User: How can an antibody grip a site where greasy side chains lie among acidic ones, given that burying grease is favorable and burying an unpaired charge is costly? The target is an alpha/beta hydrolase from Pedobacter, possibly just one domain.

Target: MKAFYYDIEPYKIEASGMSLTVLPMEDGTYRVCHFGNVVADLYPEITAAGIYWNGFGQLPLWFAEEIGQQIYACEI

Starting antibody Fv: VH: QVQLVQSGAELKKPGSSVKVSCKASGYTSTNFYINWVKQAPGQGLEWIGRINTGDGETHYNQDFKDKATLTVDKSTNTAYMELSSLRSEDTAVYYCARNLLHALIDWGQGTLVTVSS VL: DIQMTQSPSTLSASVGDRVTITCKASENIIFRLSWYQQKPGKAPKLLIYGASKLLTGVPSRFSGSGSGTDFTLTISSLQPDDFATYYCGQVVKKRSTFGQGTKVEVK

Here is the predicted structure of the unmutated complex.
Amino acid sequence: MKAFYYDIEPYKIEASGMSLTVLPMEDGTYRVCHFGNVVADLYPEITAAGIYWNGFGQLPLWFAEEIGQQIYACEI
Amino acid sequence: QVQLVQSGAELKKPGSSVKVSCKASGYTSTNFYINWVKQAPGQGLEWIGRINTGDGETHYNQDFKDKATLTVDKSTNTAYMELSSLRSEDTAVYYCARNLLHALIDWGQGTLVTVSS
Amino acid sequence: DIQMTQSPSTLSASVGDRVTITCKASENIIFRLSWYQQKPGKAPKLLIYGASKLLTGVPSRFSGSGSGTDFTLTISSLQPDDFATYYCGQVVKKRSTFGQGTKVEVK
């Protein structure tokens, strides 16, 4: 399934000692994977106060925020 | 919330230089860039470059690499753009803008720089 | 560099019209596109980010669509406050580029 996104370059991030793969999706979400398993489809909400990351599902908020910070660093 | 306030209008002679300031308020430290954008009279938006407010890292539009110099003063939270060797085609309104991800969310009010003999 | 091409350059419309502006990127930028509104004598203001997401406070008559290289801004029912110039823009690969603008003016 992920092989069909060859023209979209995934990248790696590190969060809490875990190596994660991030795939930017055409619908504006960032698919986050650990060893090929999807752990979240995060999406940013830009506000006057900054960026709020949604879509973390069952992830703890602190972890979703850490992942979001790593995505931000790659995307700017 | 976040506000970008730019220095006032400038009237300059050809060959001189000008330094425009962009003071940011209403936030503390976040890793973001201040972008500079030129708009000549009756024209569209042209990106000049950007500077990271934390570490001073810069990226320039190649067309402005020898024209513009971007700096930041972290103690006053102020970004600067200096334009050198001014010519009549440098007459424009210059904006600073903060990007978050892929959007320029906050814009300064603009600084008119007029270059005339 | 990624080039952004808007069309049309100028659009004449009446209050109540559905207005559509297009933006084409020279490379695949996925969803990394924003739309700005600018009125004379004022700074541009962000309307839409991530191709389709409305910034808080932007009226719901504005919508954005598209991904990859082809993007659209739609105003479902034009209001007097919407006569302005609109720009698409992107901030990827450590630089920003803008379309040339679309002026929406009174028919």
């Amino acid at each position: 399934m992920k092989a069909f996104y060859y023209d979209i370059e995934p990248y790696k991030i590190e969060a809490s000692g875990m190596s994660l793969t991030v795939l930017p999706m055409e619908d504006g979400t960032y698919r986050v994977c650990h060893f090929g398993n999807v752990v979240a489809d995060l999406y940013p909400e830009i506000t006057a106060a900054g960026i709020y990351w949604n879509g973390f599902g069952q992830l703890p908020l602190w972890f979703a925020e850490e992942i979001g910070q790593q995505i931000y660093a790659c995307e700017i | 919330q976040v506000q970008l306030v730019q220095s006032g209008a400038e009237l300059k002679k050809p060959g001189s230089s000008v330094k425009v300031s962009c003071k940011a308020s209403g936030y503390t430290s976040t890793n973001f860039y201040i972008n500079w954008v030129k708009q000549a009279p009756g024209q569209g938006l042209e990106w000049i470059g950007r500077i990271n407010t934390g570490d001073g890292e810069t990226h320039y539009n190649q067309d402005f690499k020898d024209k513009a110099t971007l700096t930041v003063d972290k103690s006053t939270n102020t970004a600067y753009m200096e334009l050198s060797s001014l010519r009549s085609e440098d007459t424009a309104v210059y904006y600073c803008a903060r990007n978050l991800l892929h959007a320029l969310i906050d814009w300064g009010q603009g600084t008119l720089v007029t270059v005339s003999s | 560099d990624i080039q952004m091409t808007q069309s049309p350059s100028t659009l004449s419309a009446s209050v109540g019209d559905r207005v559509t502006i297009t933006c084409k990127a020279s490379e695949n930028i996925i969803f990394r596109l924003s739309w700005y509104q600018q009125k004379p004598g004022k700074a541009p203001k962000l309307l839409i980010y991530g191709a389709s997401k409305l910034l808080t406070g932007v009226p719901s008559r504005f919508s954005g669509s598209g991904s990859g290289t082809d993007f659209t801004l739609t105003i479902s029912s034009l209001q007097p406050d919407d006569f302005a110039t609109y720009y698409c823009g992107q901030v990827v690969k450590k630089r920003s580029t803008f379309g040339q603008g679309t002026k929406v003016e009174v028919k």

Advisor: It must match both shape and chemistry. The structures and outcomes here are computed, not measured, and real binding may differ. H: and L: mark the antibody's heavy and light chains, each numbered sequentially, and unprefixed residues are the target's. Each trial modifies the template, the best design so far.

User: L:Phe31 in CDR-L1 rests against Pro24, Met25, Gly28 and Tyr30. Is binding diminished in the L:F31M variant?

Advisor: Yes, it is predicted to be diminished, and no reliable binding pose emerges. A flat, rigid ring probably covers this patch better than flexible methionine.

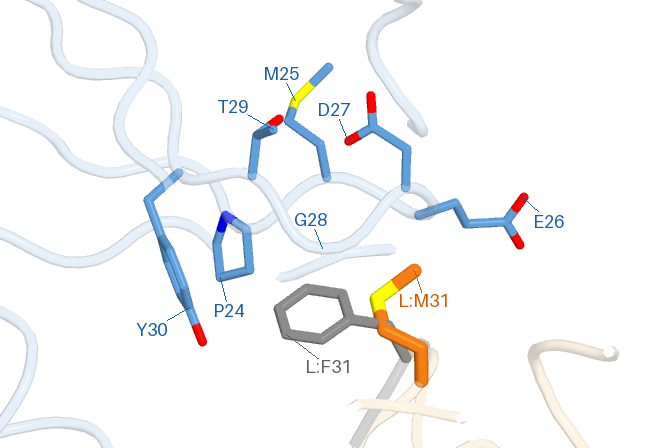
L:F31M near Pro24, Met25, Gly28 and Tyr30, with the old side chain gray, the new one orange and target residues blue. Dashes in these pictures mark polar contacts in a single prediction; only those that persist from model to model count as bonds in the text.

User: H:Asn31 in CDR-H1 makes a backbone hydrogen bond to Tyr72. H:Leu101 in CDR-H3 contacts Pro44, Ile51, Trp53, Tyr72 and Glu75. Are H:N31Y and H:L101Y tolerated together?

Advisor: Yes, with predicted affinity about unchanged. H:Tyr31 has no lasting contact. H:Tyr101 trades Trp53 and Glu75 for Ile46 and a hydrogen bond to Tyr30. Gains and losses may cancel, and the template stays.

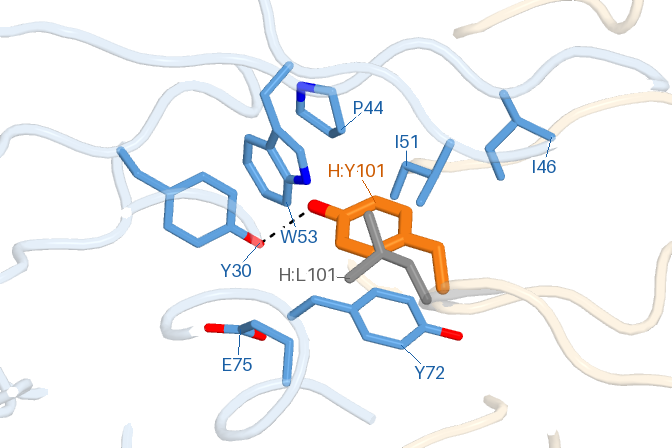
H:L101Y among Tyr30, Pro44, Ile46, Ile51 and Tyr72.

User: H:Ala103 in CDR-H3 only grazes Ile46. Would H:A103P be an upgrade?

Advisor: Yes, a predicted upgrade, and it becomes the template. Proline packs against Ile46, as H:Leu101 now does too. Its ring adds nonpolar surface and may steady the loop.

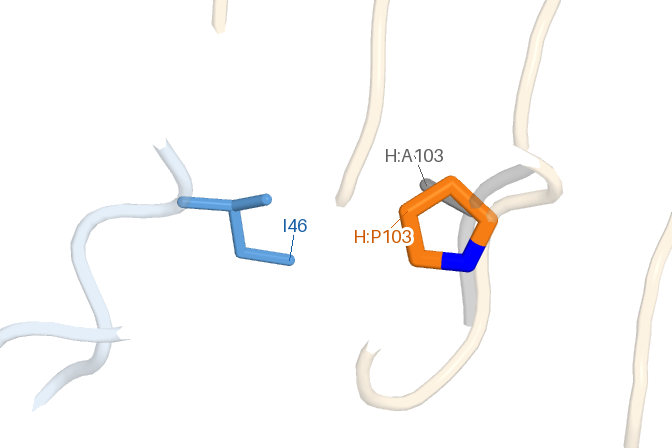
H:A103P beside Ile46.

User: H:Phe32 brushes Tyr72, and L:Ile30 contacts Ile8 and Glu26. Is H:F32Y with L:I30L beneficial, detrimental or neutral?

Advisor: Beneficial in the prediction, so both carry forward. H:Tyr32 still only brushes Tyr72, but H:Thr30 now packs there, and L:Leu30 adds Pro24. Either substitution could be responsible for the apparently closer fit.

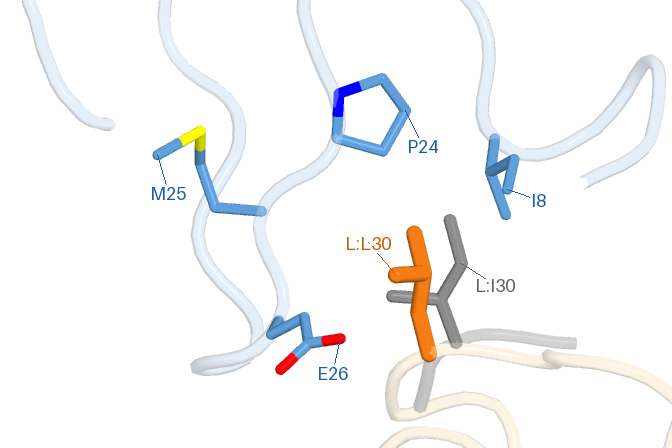
L:I30L near Ile8, Pro24 and Glu26.

User: H:Tyr32 skims Tyr72, while framework residue L:Tyr49 lies against Ile46 and hydrogen-bonds to its backbone. Is binding better with H:Y32K and L:Y49P?

Advisor: No, it is predicted to be worse. L:Pro49 still touches Ile46 but cannot donate the hydrogen bond. H:Lys32 finds no stable partner, and H:Thr30 and H:Asn31 lose Tyr72. Both losses plausibly matter.

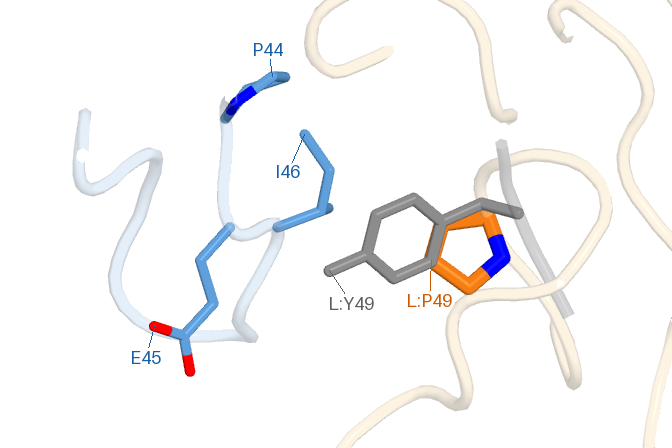
L:Y49P beside Pro44, Glu45 and Ile46.

User: H:Arg50 hydrogen-bonds to the backbone of Ile76, and L:Lys93 in CDR-L3 has no consistent contact. How does H:R50V with L:K93F stack up against the template?

Advisor: Behind it in predicted binding. H:Val50 loses the bond, and L:Phe93 hardly reaches Ile76. Contacts with Tyr72 shift from H:Thr30 and H:Asn31 to H:Tyr33 and H:Asn99, H:Leu101 leaves Ile46, and L:Lys94 gains a backbone bond to Ile76. This rearrangement may not make up for the arginine.

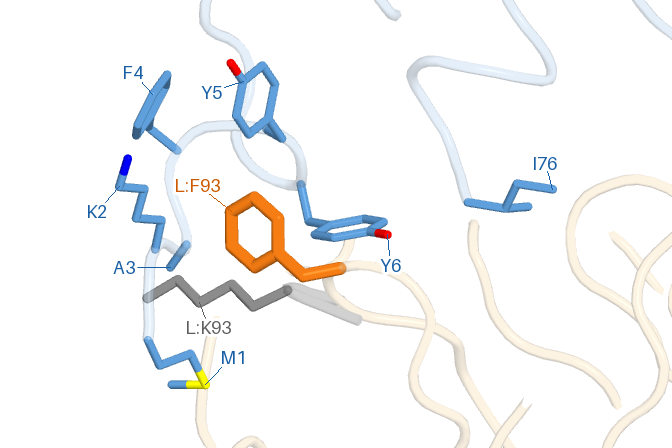
L:K93F with Ile76 and the stretch from Met1 to Tyr6.

User: H:Pro103 sits against Ile46, and L:Leu30 against Ile8, Pro24 and Glu26. Do H:P103E and L:L30W diminish binding?

Advisor: Yes, sharply, the model suggests. H:Glu103 still meets Ile46, but L:Trp30 keeps only Ile8. H:Leu101 loses Ile46 and Glu75, and H:Thr30 loses Tyr72, though H:Leu100 gains a backbone bond there. Charge beside a greasy residue and an oversized ring are both plausible causes.

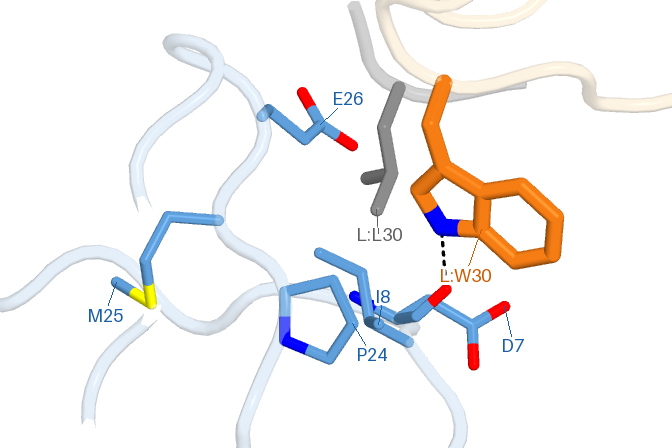
L:L30W near Ile8, Pro24 and Glu26.

User: H:Tyr33 covers Ile76, and H:Leu101 contacts Pro44, Ile46, Tyr72 and Glu75. Are H:Y33R and H:L101N tolerated without loss of affinity?

Advisor: No, much of the predicted affinity is lost, and the antibody cannot be placed with confidence. Both put polar groups against largely nonpolar surface, probably shedding water for little return.

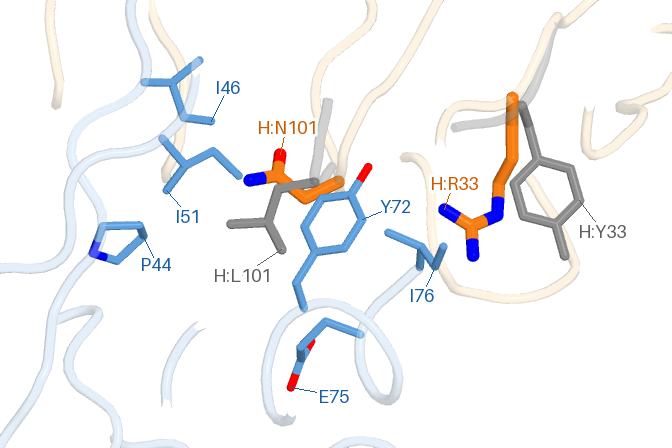
H:L101N and H:Y33R laid onto the template's pose, near Pro44, Ile46, Tyr72 and Ile76.

User: Suppose L:L30G removes the leucine that touches Ile8, Pro24 and Glu26. Is that an upgrade?

Advisor: No, a large predicted downgrade. Glycine loses those contacts and merely grazes Tyr5. As the only substitution, it suggests this patch needs filling, though a looser loop could also contribute.

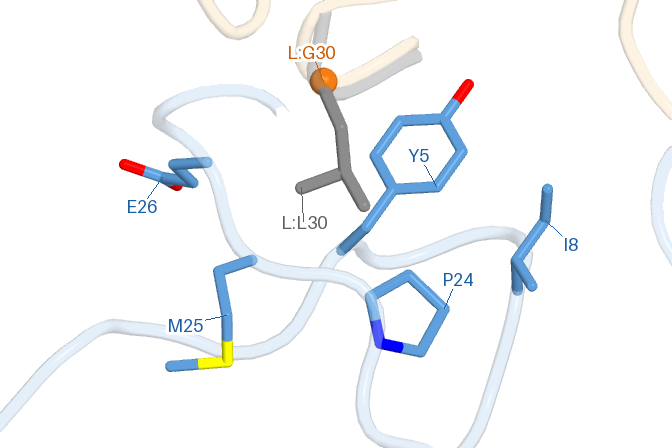
L:L30G with Tyr5, Ile8, Pro24 and Glu26.

User: H:Asn31 has its backbone bond to Tyr72, and L:Leu55 in CDR-L2 scarcely meets Ile46. Which label suits H:N31T with L:L55F: beneficial, detrimental or neutral?

Advisor: Beneficial, as modelled, and both join the template. H:Thr31 keeps the bond and adds packing on Ile76, while L:Phe55 covers Ile46 and Thr47. Each seems to extend nonpolar contact, but their shares cannot be separated.

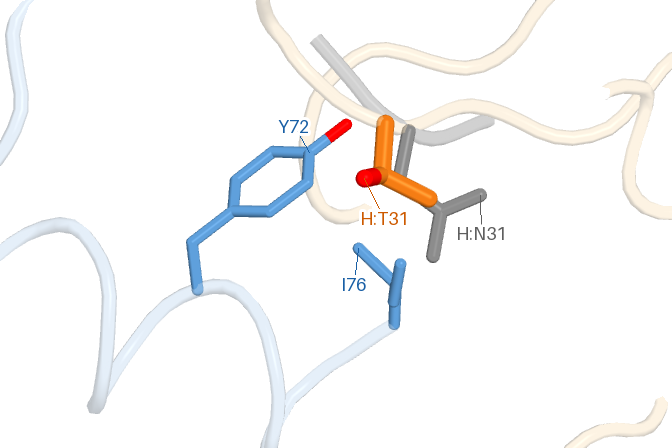
H:N31T beside Tyr72 and Ile76.

User: H:Leu100 nestles against Ile46, Gly50, Ile51 and Tyr72, and L:Tyr49 holds Ile46 by packing and a hydrogen bond. Is binding better with H:L100I and L:Y49R?

Advisor: No, far worse by prediction, with no trustworthy pose. Isoleucine branches closer to the backbone and may fit poorly, while arginine brings charge to Ile46. Either could be the cause.

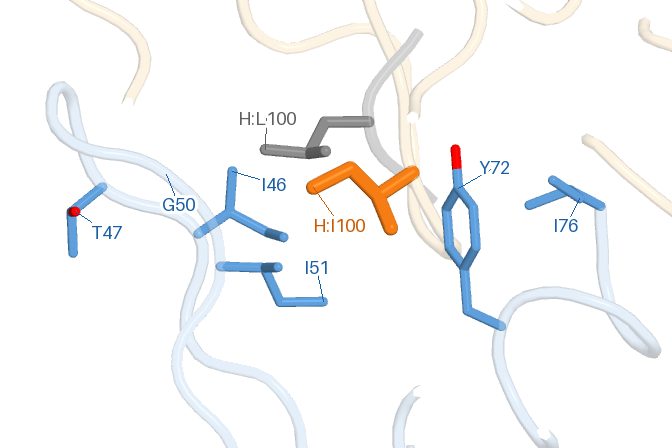
H:L100I among Ile46, Gly50, Ile51 and Tyr72.

User: H:Pro103 contacts Ile46, and L:Leu30 contacts Ile8, Pro24 and Glu26. Where do H:P103T and L:L30I stand against the template?

Advisor: Far behind in predicted binding. H:Thr103 barely reaches Ile46 and H:Leu100 loses it, although H:Arg98 gains a bond to the Ala48 backbone. L:Ile30 keeps the leucine's contacts and adds Asp7. That points toward the lost proline, without isolating it.

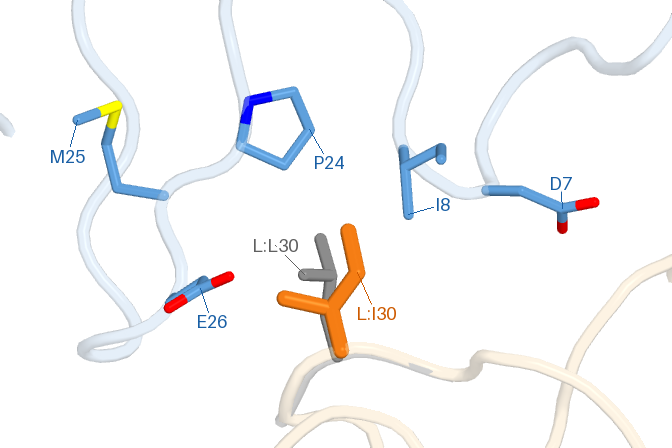
L:L30I near Asp7, Ile8, Pro24 and Glu26.

User: H:Tyr33 lies on Ile76. Is binding diminished by H:Y33I alone?

Advisor: Yes, it is expected to weaken. Isoleucine still packs on Ile76, so the contacts do not explain the loss. The broad ring may simply fit better.

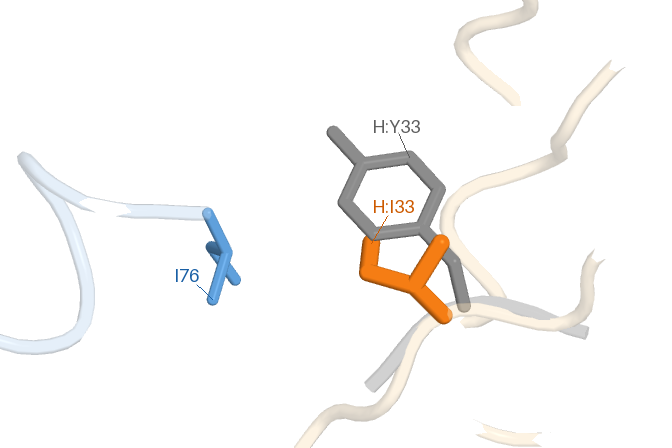
H:Y33I beside Ile76.

User: With H:Tyr33 on Ile76 and L:Val92 just brushing Asp7, are H:Y33S and L:V92L tolerated?

Advisor: No, predicted affinity falls steeply. H:Ser33 hydrogen-bonds to the Ile76 backbone instead of packing, and L:Leu92 reaches Ile8. Other contacts form with Asp27, Trp53 and the Glu75 backbone, but L:Leu30 loses Pro24, L:Phe31 loses Met25, and H:His102 stops packing on Glu75. The new contacts apparently cannot replace the lost packing.

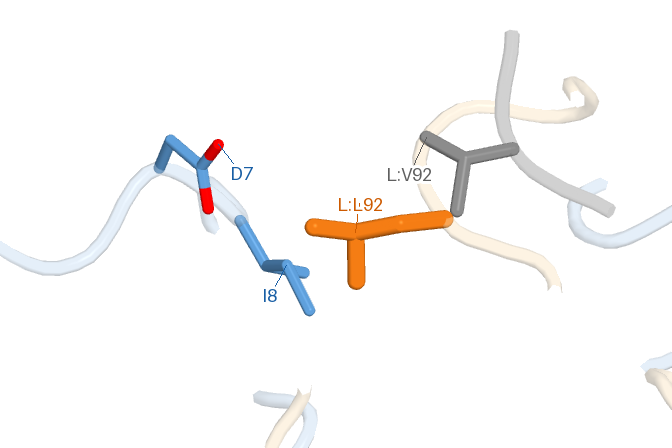
L:V92L near Asp7 and Ile8.

User: In this template L:Lys93 lightly touches Asp7. Would L:K93R be an upgrade?

Advisor: No, more of a wash in the prediction, so the template stays. Arginine keeps the charge but makes no lasting contact, suggesting a peripheral position.

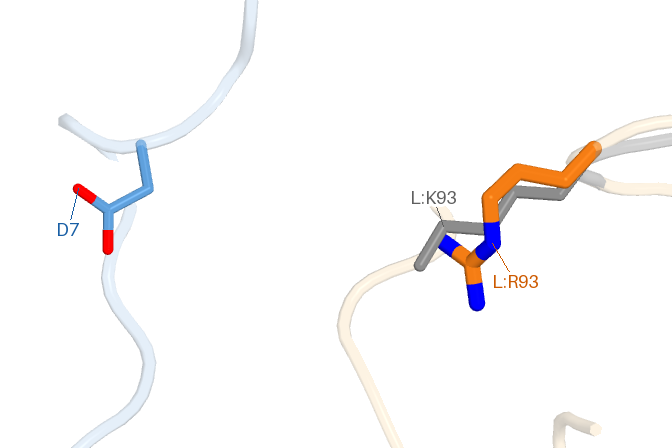
L:K93R near Asp7.

User: H:Leu101 sits among Pro44, Ile46, Tyr72 and Glu75, and L:Thr56 skims Ile46 and Thr47. Is H:L101K with L:T56I beneficial, detrimental or neutral?

Advisor: Strongly detrimental, as computed, and no dependable pose is found. Despite nearby Glu75, lysine's charge may be too costly in this mostly nonpolar hollow. The effect of L:T56I itself is unknown.

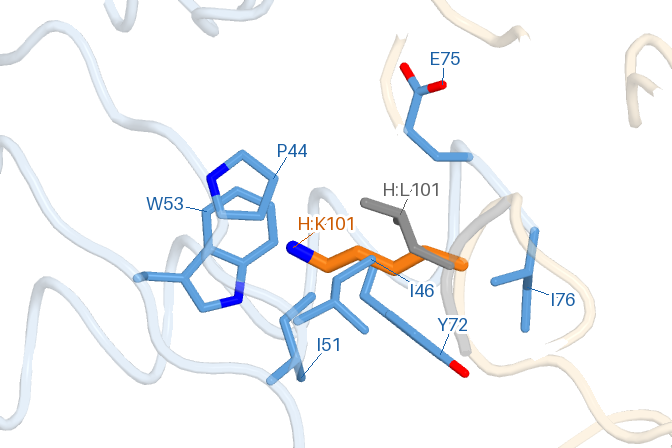
H:L101K laid onto the template's pose, near Pro44, Ile46, Tyr72 and Glu75.

User: H:Leu101 occupies that hollow, and L:Tyr49 holds Ile46. Does the antibody bind better with H:L101T and L:Y49W?

Advisor: No, it is predicted to bind far worse, and its placement is uncertain. Threonine may underfill the hollow, while tryptophan is bulkier than tyrosine and lacks its hydroxyl.

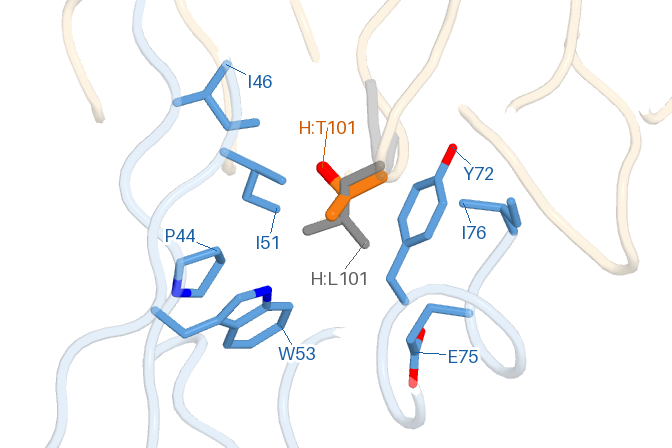
H:L101T among Pro44, Ile46, Tyr72 and Glu75.

User: H:Leu101 and L:Tyr49 both touch Ile46. How does H:L101K with L:Y49R compare with the template?

Advisor: Far behind in the prediction, with no convincing pose. Positive charges around Ile46 probably suit it poorly, even on an acidic target. Neither substitution appears alone, so the blame cannot be divided.

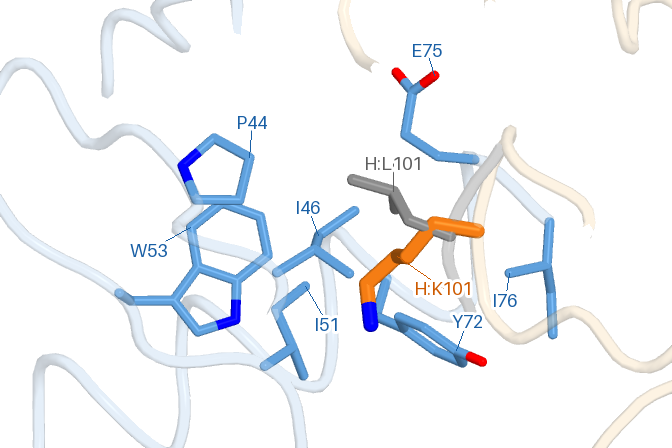
H:L101K laid onto the template's pose, beside Ile46, Ile51, Tyr72 and Glu75.

User: Which design comes out best?

Advisor: The one carrying H:N31T, H:F32Y, H:A103P, L:I30L and L:L55F. It has a confidently modelled interface and is predicted to bind far better than the start.

Its sequences: VH: QVQLVQSGAELKKPGSSVKVSCKASGYTSTTYYINWVKQAPGQGLEWIGRINTGDGETHYNQDFKDKATLTVDKSTNTAYMELSSLRSEDTAVYYCARNLLHPLIDWGQGTLVTVSS VL: DIQMTQSPSTLSASVGDRVTITCKASENILFRLSWYQQKPGKAPKLLIYGASKLFTGVPSRFSGSGSGTDFTLTISSLQPDDFATYYCGQVVKKRSTFGQGTKVEVK

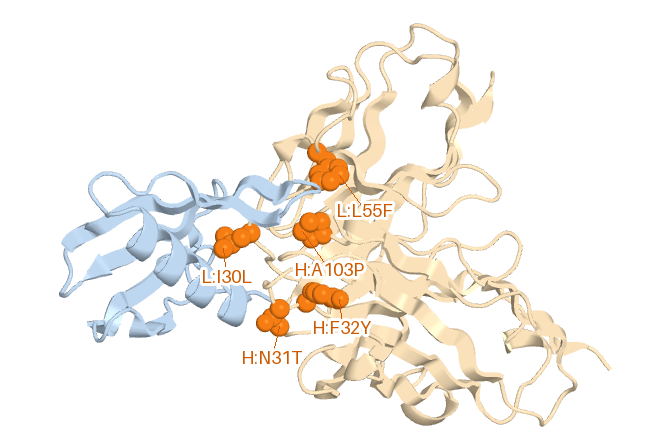
The final complex, with the target pale blue, the antibody pale orange and side chains that differ from the start as orange spheres.

User: What does this target want from a binder?

Advisor: The predictions favor close, uncharged packing around Ile46, supplied by H:Leu100, H:Leu101, H:Pro103, L:Tyr49 and L:Phe55. H:101 seems to need a sizable, mostly nonpolar side chain, with tyrosine a possible alternative. The patch around Pro24 favors an aromatic ring at L:31 and a medium aliphatic side chain at L:30. Ile76 favors the ring of H:Tyr33, with H:Thr31 alongside.

The modelled polar contacts worth preserving include H:Arg50 to the Ile76 backbone, L:Tyr49 to the Ile46 backbone, the H:Thr31 backbone to Tyr72, and the H:His102 hydrogen bond and L:Arg32 salt bridge to Glu75.

The predictions argue against charge around Ile46, small polar residues at H:101, glycine or a bulky ring at L:30, and giving up the aromatic rings at L:31 and H:33, though several of these lessons rest on paired substitutions.